# Reading the interface of a nitroreductase minibinder

The target is a deazaflavin-dependent nitroreductase from the Terrabacteria group. Its site is a largely helical surface of aromatic and aliphatic side chains, with adjoining loops and a few charged residues.

Target sequence: MASGEKESVTGLPGWLKYLNRVIIFLQRRGIAFFTFHLLTVPGRKSGKMITTPVSPITVGGKQYILSVGATGWVKNARVSGWGVLARGKREQHVKLVEIATEERRSIVREFPVQVPRGVDFFLRTGVVAAPGDPASFEAAADRIAVFRADPA

Starting 75-residue minibinder: SKEIIEALRRATEALRARSRVELKRLGGPEEDLEMVINFMRLVLKNAANADVLRMGLKIGVALVAAVLRDYRRRQ

In silico complex, binder last:
Amino acid sequence: MASGEKESVTGLPGWLKYLNRVIIFLQRRGIAFFTFHLLTVPGRKSGKMITTPVSPITVGGKQYILSVGATGWVKNARVSGWGVLARGKREQHVKLVEIATEERRSIVREFPVQVPRGVDFFLRTGVVAAPGDPASFEAAADRIAVFRADPA
Amino acid sequence: SKEIIEALRRATEALRARSRVELKRLGGPEEDLEMVINFMRLVLKNAANADVLRMGLKIGVALVAAVLRDYRRRQ
């Protein structure tokens, strides 16, 4: 699974993997689109840098990255505590600080407001229940992994 | 249905043809467009249902637009 966020969409690894490769390819040519950023984190076993498309949100002036649970990049970030967040040609080294469950609610409810196109992914994984509004995300906070991306 | 899929395939190739001309005029490499068109072709070949098909094709169209928009901005 190219992004790890697609583990629950099991029937379609080929074209979803290809989409991730397209996003990464275009971003490296400086073509930024939608809310996509690239998050690069060292692999917890190999040490190789692994790149995943993500859609950060901003809450209270801080940048946050959500995932449908303990995906690959989440597991790696838990070990490394840092990564590189890129948009187009800009790169920012970040500390990755995992947010405790009780602090997540006010953060995750902003996702459907700021990244409406990403809501369907959370619905299809079953992590967030329909209709996928702020309250739905808030109710799912304990199932959503949340990292704050601080300037390093 | 097969008729809808074939119509969408023809629309995808028409989008490619139009976008290729514009991208060439802007001095952008065809590879950027071809990457997106190939994604759309895979969606058409492998989508499990109408919702996946619609979502994937909408993403593809938006990516083509983003490629062209970015090369226009570089002028």

All structures and outcomes here come from computation, so the labels reflect predictions and not measured affinities. Each mutant is compared with the baseline, the best design so far, and every mutation is in the binder.

## 1. Position 35

Q: M35, in binder helix 2, rests against target V22 and F25. What does M to A at position 35 do?

A: It is predicted to be strongly deleterious, and the baseline stays. No reliable pose emerges; alanine may leave a gap that this starting interface cannot afford.

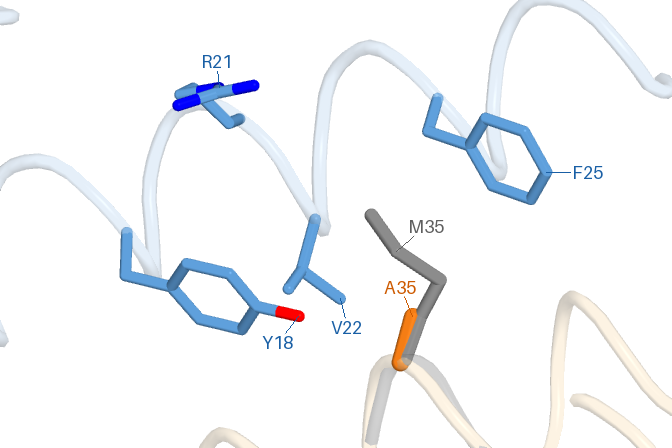
M to A at position 35, laid onto the baseline pose, with the old side chain gray, the new one orange and target Y18, R21, V22 and F25 blue. In every panel, a dashed line is a polar contact in that particular model; the text goes by what most predictions agree on, which may be fewer bonds.

## 2. Position 66

Q: A66, in binder helix 3, touches target F33. How does A to Y at position 66 fare?

A: The prediction is strongly deleterious. The binder cannot be placed with confidence, perhaps because tyrosine is too large to sit against this loop.

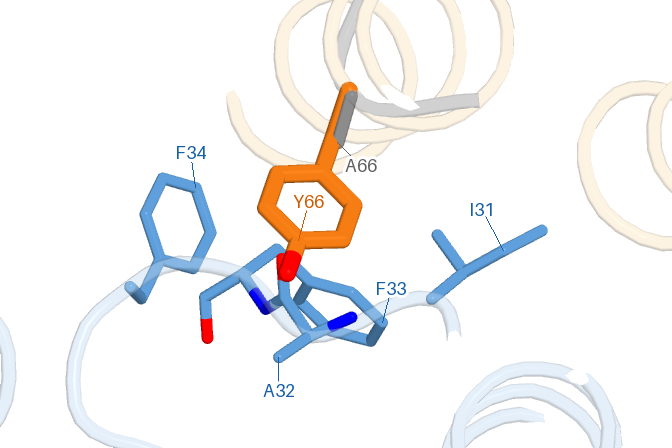
A to Y at position 66, laid onto the baseline pose beside target I31, A32, F33 and F34.

## 3. Position 32

Q: Binder D32, in helix 2, contacts target L26 and forms a salt bridge with target R29. What follows from D to V at position 32?

A: This mutation is predicted to be strongly deleterious. The pose becomes uncertain, plausibly because valine has no charge to pair with the arginine.

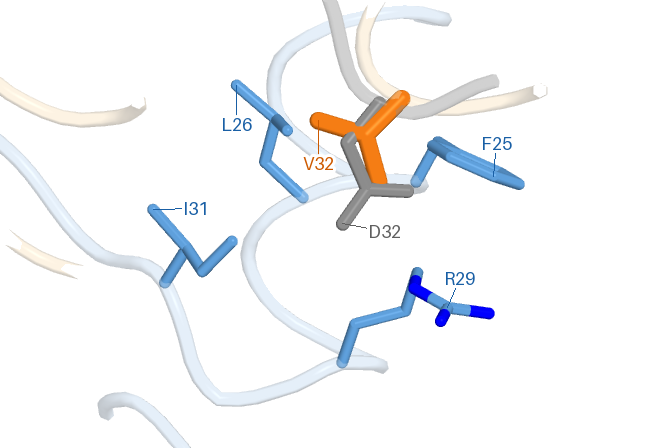
D to V at position 32, with target F25, L26, R29 and I31.

## 4. Position 71

Q: Binder Y71, in helix 3, lies against target I31. What is the effect of Y to A at position 71?

A: A deleterious effect is predicted. Alanine keeps no consistent target contact, suggesting that the ring supplies useful hydrophobic packing.

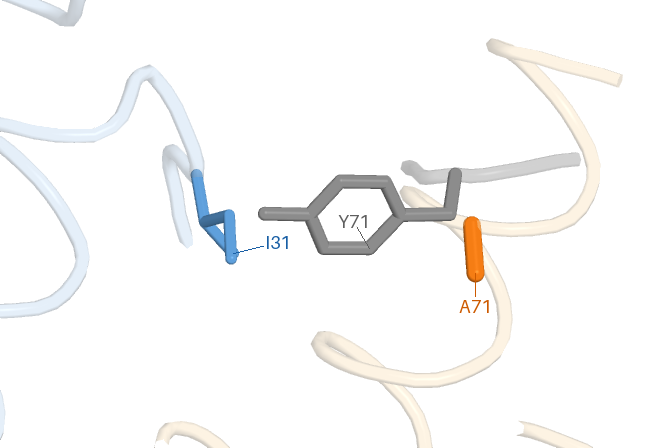
Y to A at position 71, with target I31.

## 5. Position 74

Q: Near the end of helix 3, binder R74 hydrogen-bonds to the backbone of target R29. What happens with R to A at position 74?

A: It is predicted to be neutral and is not kept. A74 has no stable contact, and the pose shifts. Binder F39, N46 and M55 gain packing against target V22, W15 and F34, respectively, while binder E31 and D32 lose theirs. These changes may offset one another.

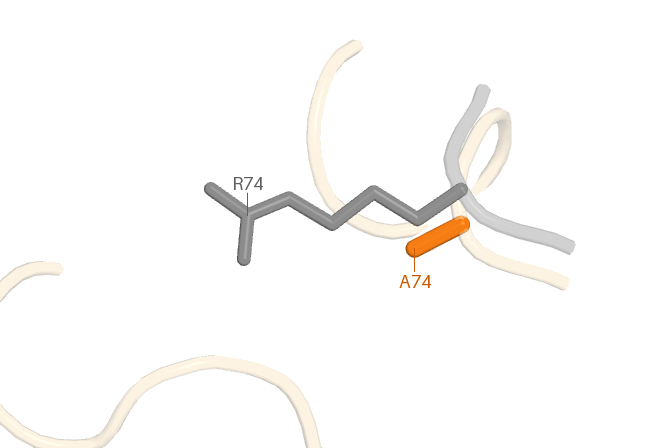
R to A at position 74, with the old binder laid onto the new pose.

## 6. Positions 31, 38 and 39

Q: In binder helix 2, E31 touches target F25, N38 touches target Y18, and F39 touches target W15, Y18 and L19. What comes of combining E to V at position 31, N to W at position 38 and F to I at position 39?

A: The combination is predicted to be deleterious. With no dependable pose, contacts cannot explain the result, and no single mutation can be blamed.

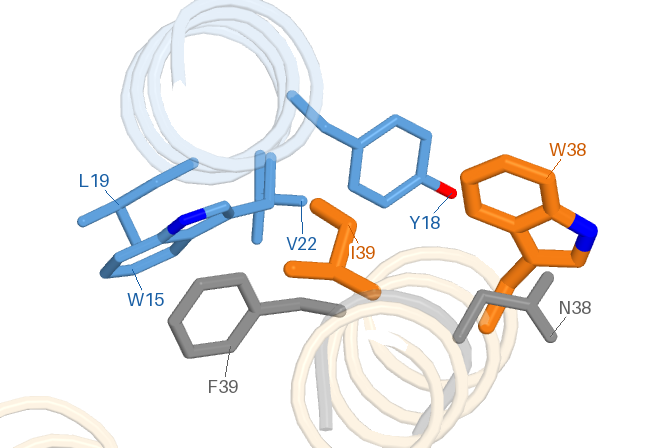
F to I at position 39 and N to W at position 38, laid onto the baseline pose with target W15, Y18, L19 and V22.

## 7. Position 70

Q: Binder D70, in helix 3, sits against target I31. What does D to L at position 70 do?

A: It is predicted to be deleterious, and the binder's placement is uncertain. Leucine matches isoleucine in hydrophobicity but may be too bulky here.

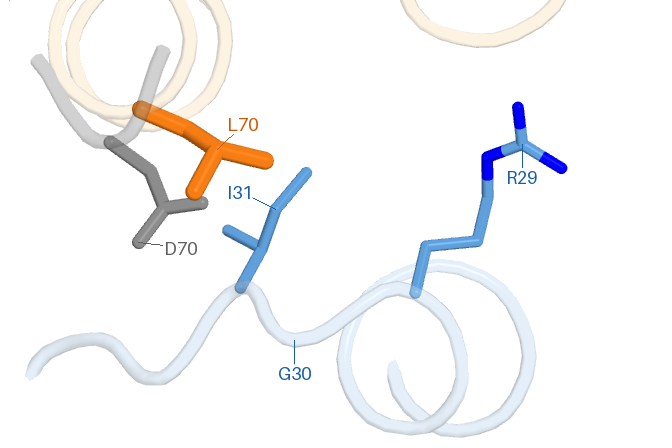
D to L at position 70, with target R29, G30 and I31.

## 8. Position 70

Q: The baseline still has binder D70 against target I31. How does D to A at position 70 fare?

A: It is predicted to be strongly beneficial and becomes the baseline. A70 keeps the contact with target I31. Alanine probably avoids both the cost of burying a charge and the crowding suspected with leucine.

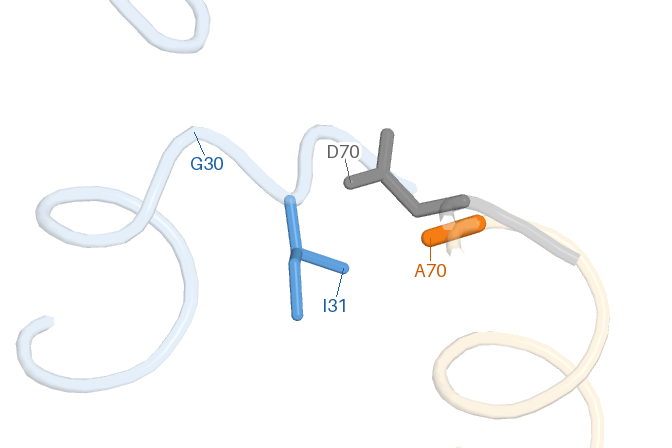
D to A at position 70, with target G30 and I31.

## 9. Positions 35, 42 and 59

Q: In binder helix 2, M35 contacts target V22 and F25, and L42 contacts target Y18. Binder I59, in helix 3, meets target L19. What follows from M to A at position 35, L to S at position 42 and I to Q at position 59?

A: Together they are predicted to be beneficial, and all three enter the baseline. Binder A35, S42 and Q59 touch target F25, Y18 and L19, respectively. Binder D32 gains target I31, while binder E31 and V43 lose their packing against target F25 and W15.

These contacts do not clearly explain the gain. Alanine at position 35 is strongly deleterious alone in mutant 1, so its effect seems to depend on context, perhaps binder A70 or the accompanying mutations.

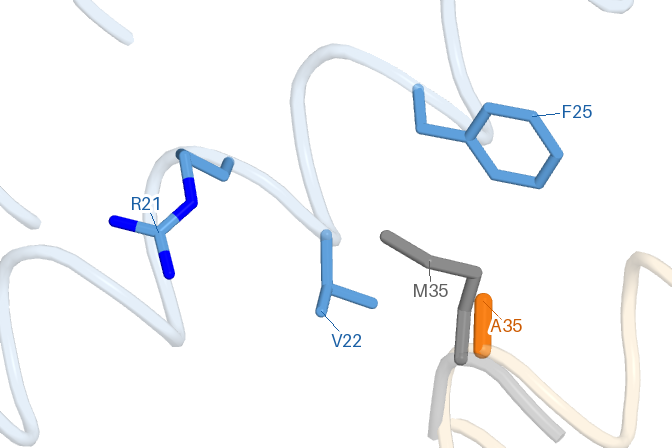
M to A at position 35, with target R21, V22 and F25.

## 10. Position 55

Q: Binder M55, in helix 3, leans on target W15 and R124. What is the effect of M to N at position 55?

A: The prediction is neutral, so methionine stays. Asparagine only grazes target W15, D120 and R124, which suggests that close packing here is dispensable.

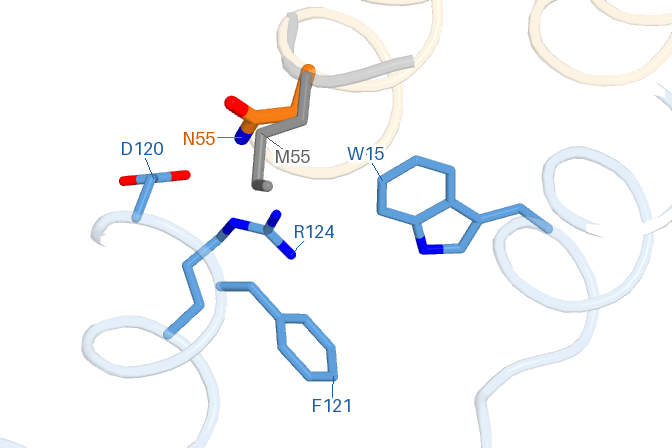
M to N at position 55, with target W15, D120, F121 and R124.

## 11. Position 39

Q: Binder F39 sits among target W15, Y18 and L19. What happens with F to I at position 39 alone?

A: It is predicted to be strongly deleterious. Isoleucine touches target Y18, L19 and V22 but misses W15. Some contacts form elsewhere, while binder Q59 and A62 lose target L19 and F34. A flat ring probably fits this aromatic patch better than a short, branched chain.

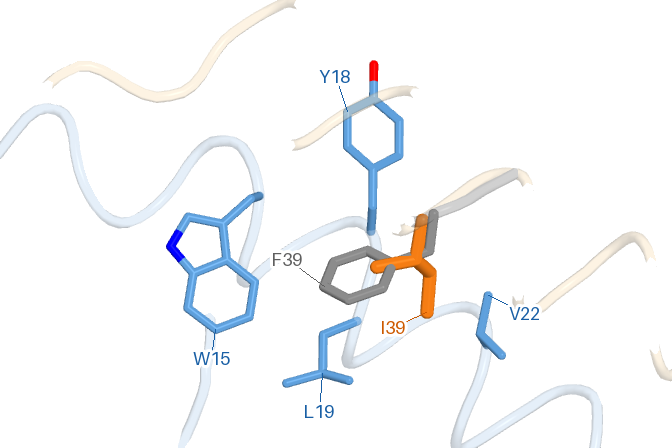
F to I at position 39, with target W15, Y18, L19 and V22.

## 12. Positions 31, 39 and 52

Q: Binder E31 now forms a salt bridge with target R29, and binder F39 meets target W15, Y18 and L19. Binder V52, in helix 3, also touches that tryptophan. What comes of E to D at position 31, F to Y at position 39 and V to K at position 52?

A: A strongly deleterious effect is predicted. Binder Y39 and K52 keep the same partners, but D31 loses the salt bridge and merely brushes target F25. The lost bridge, a buried hydroxyl or the added positive charge could each contribute.

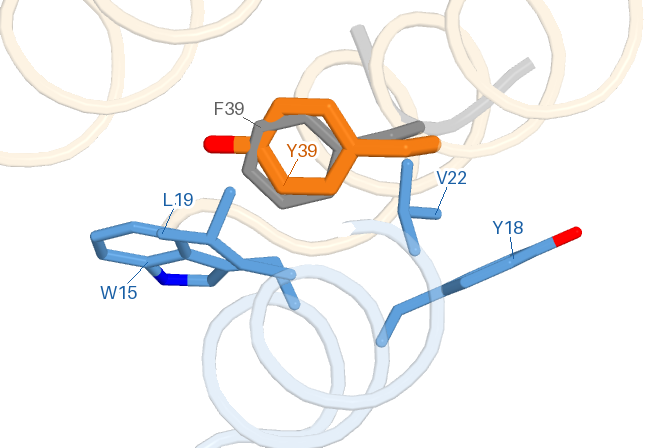
F to Y at position 39, with target W15, Y18, L19 and V22.

## 13. Position 74

Q: In this baseline, binder R74 lightly touches target R29, G30 and I31. What does R to K at position 74 do?

A: It is predicted to be neutral, and arginine stays. Lysine makes no lasting contact. As with alanine, the result suggests that this position contributes little.

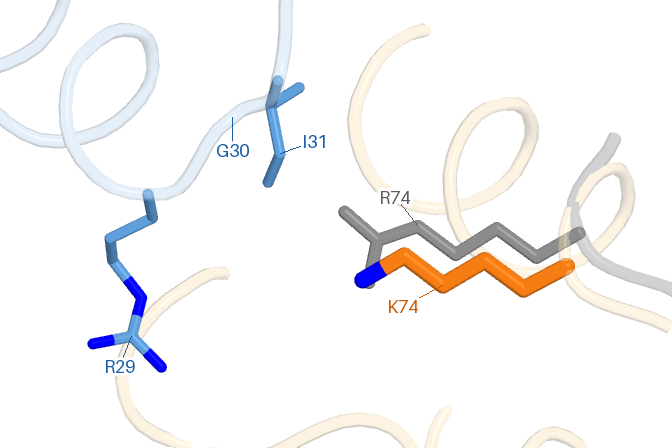
R to K at position 74, with target R29, G30 and I31.

## 14. Positions 35, 51 and 52

Q: Binder A35 and V52 contact target F25 and W15, respectively, and binder D51, in helix 3, forms a salt bridge with target R124. How do A to L at position 35, D to Q at position 51 and V to M at position 52 fare?

A: The set is predicted to be strongly deleterious. Binder L35 reaches target V22 and F25, while binder M52 touches target P13 and makes a backbone hydrogen bond with target W15. Binder Q51 hydrogen-bonds to target R124 but lacks the charge. That loss may outweigh the added contacts, though no mutant isolates it.

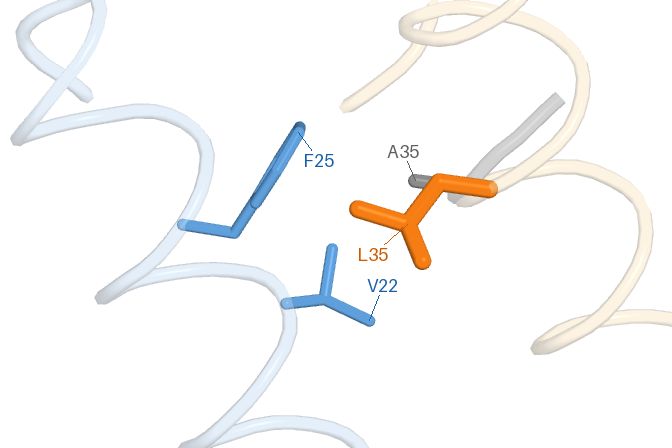
A to L at position 35, with target V22 and F25.

## 15. Position 66

Q: Binder A66 still rests on target F33. What follows from A to R at position 66?

A: The prediction is strongly deleterious. Arginine contacts target I31, A32 and F33 and hydrogen-bonds to the A32 backbone, but the pose shifts. Like tyrosine, it probably needs more room than the loop allows.

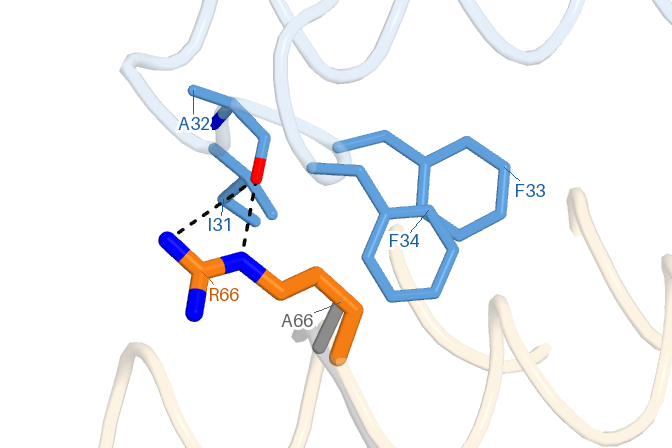
A to R at position 66, with target I31, A32, F33 and F34.

## 16. Position 52

Q: Binder V52 lies against target W15. What is the effect of V to E at position 52?

A: It is predicted to be beneficial and is kept. E52 touches target P13 and makes a backbone hydrogen bond with target W15. Binder V43 regains target W15, and binder M55 gains target D120. Methionine at position 52 makes similar contacts in mutant 14, so glutamate's charge may matter, although the other mutations there cloud the comparison.

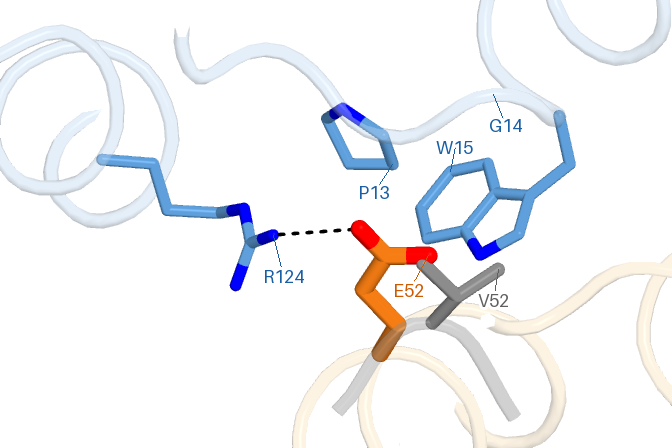
V to E at position 52, with target P13, G14, W15 and R124.

## What this target wants from a binder

Mutant 16 is the best design overall, with a large predicted improvement over the start. It carries the new residues A35, S42, E52, Q59 and A70.

Final sequence: SKEIIEALRRATEALRARSRVELKRLGGPEEDLEAVINFMRSVLKNAANADELRMGLKQGVALVAAVLRAYRRRQ

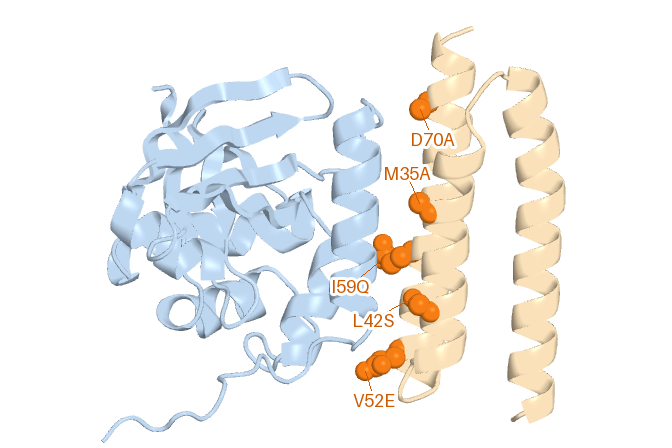
The final complex, with the target pale blue, the binder pale orange and side chains that differ from the start as orange spheres.

The predictions favor phenylalanine at binder position 39, against target W15, Y18 and L19. Along the target loop holding I31 and F33, they favor small alanines at binder positions 66 and 70 and tyrosine at 71. Acidic residues are preferred at binder position 32, facing target R29, and at 52, beside target P13 and W15. The salt bridges of binder E31 and D51 may also help, but they are tested only in combinations, as is the benefit of binder A35, S42 and Q59.

Binder positions 55 and 74 tolerate the substitutions tried. The predictions argue against bulk at 66, leucine or aspartate at 70, isoleucine at 39, valine at 32 and removing the ring at 71.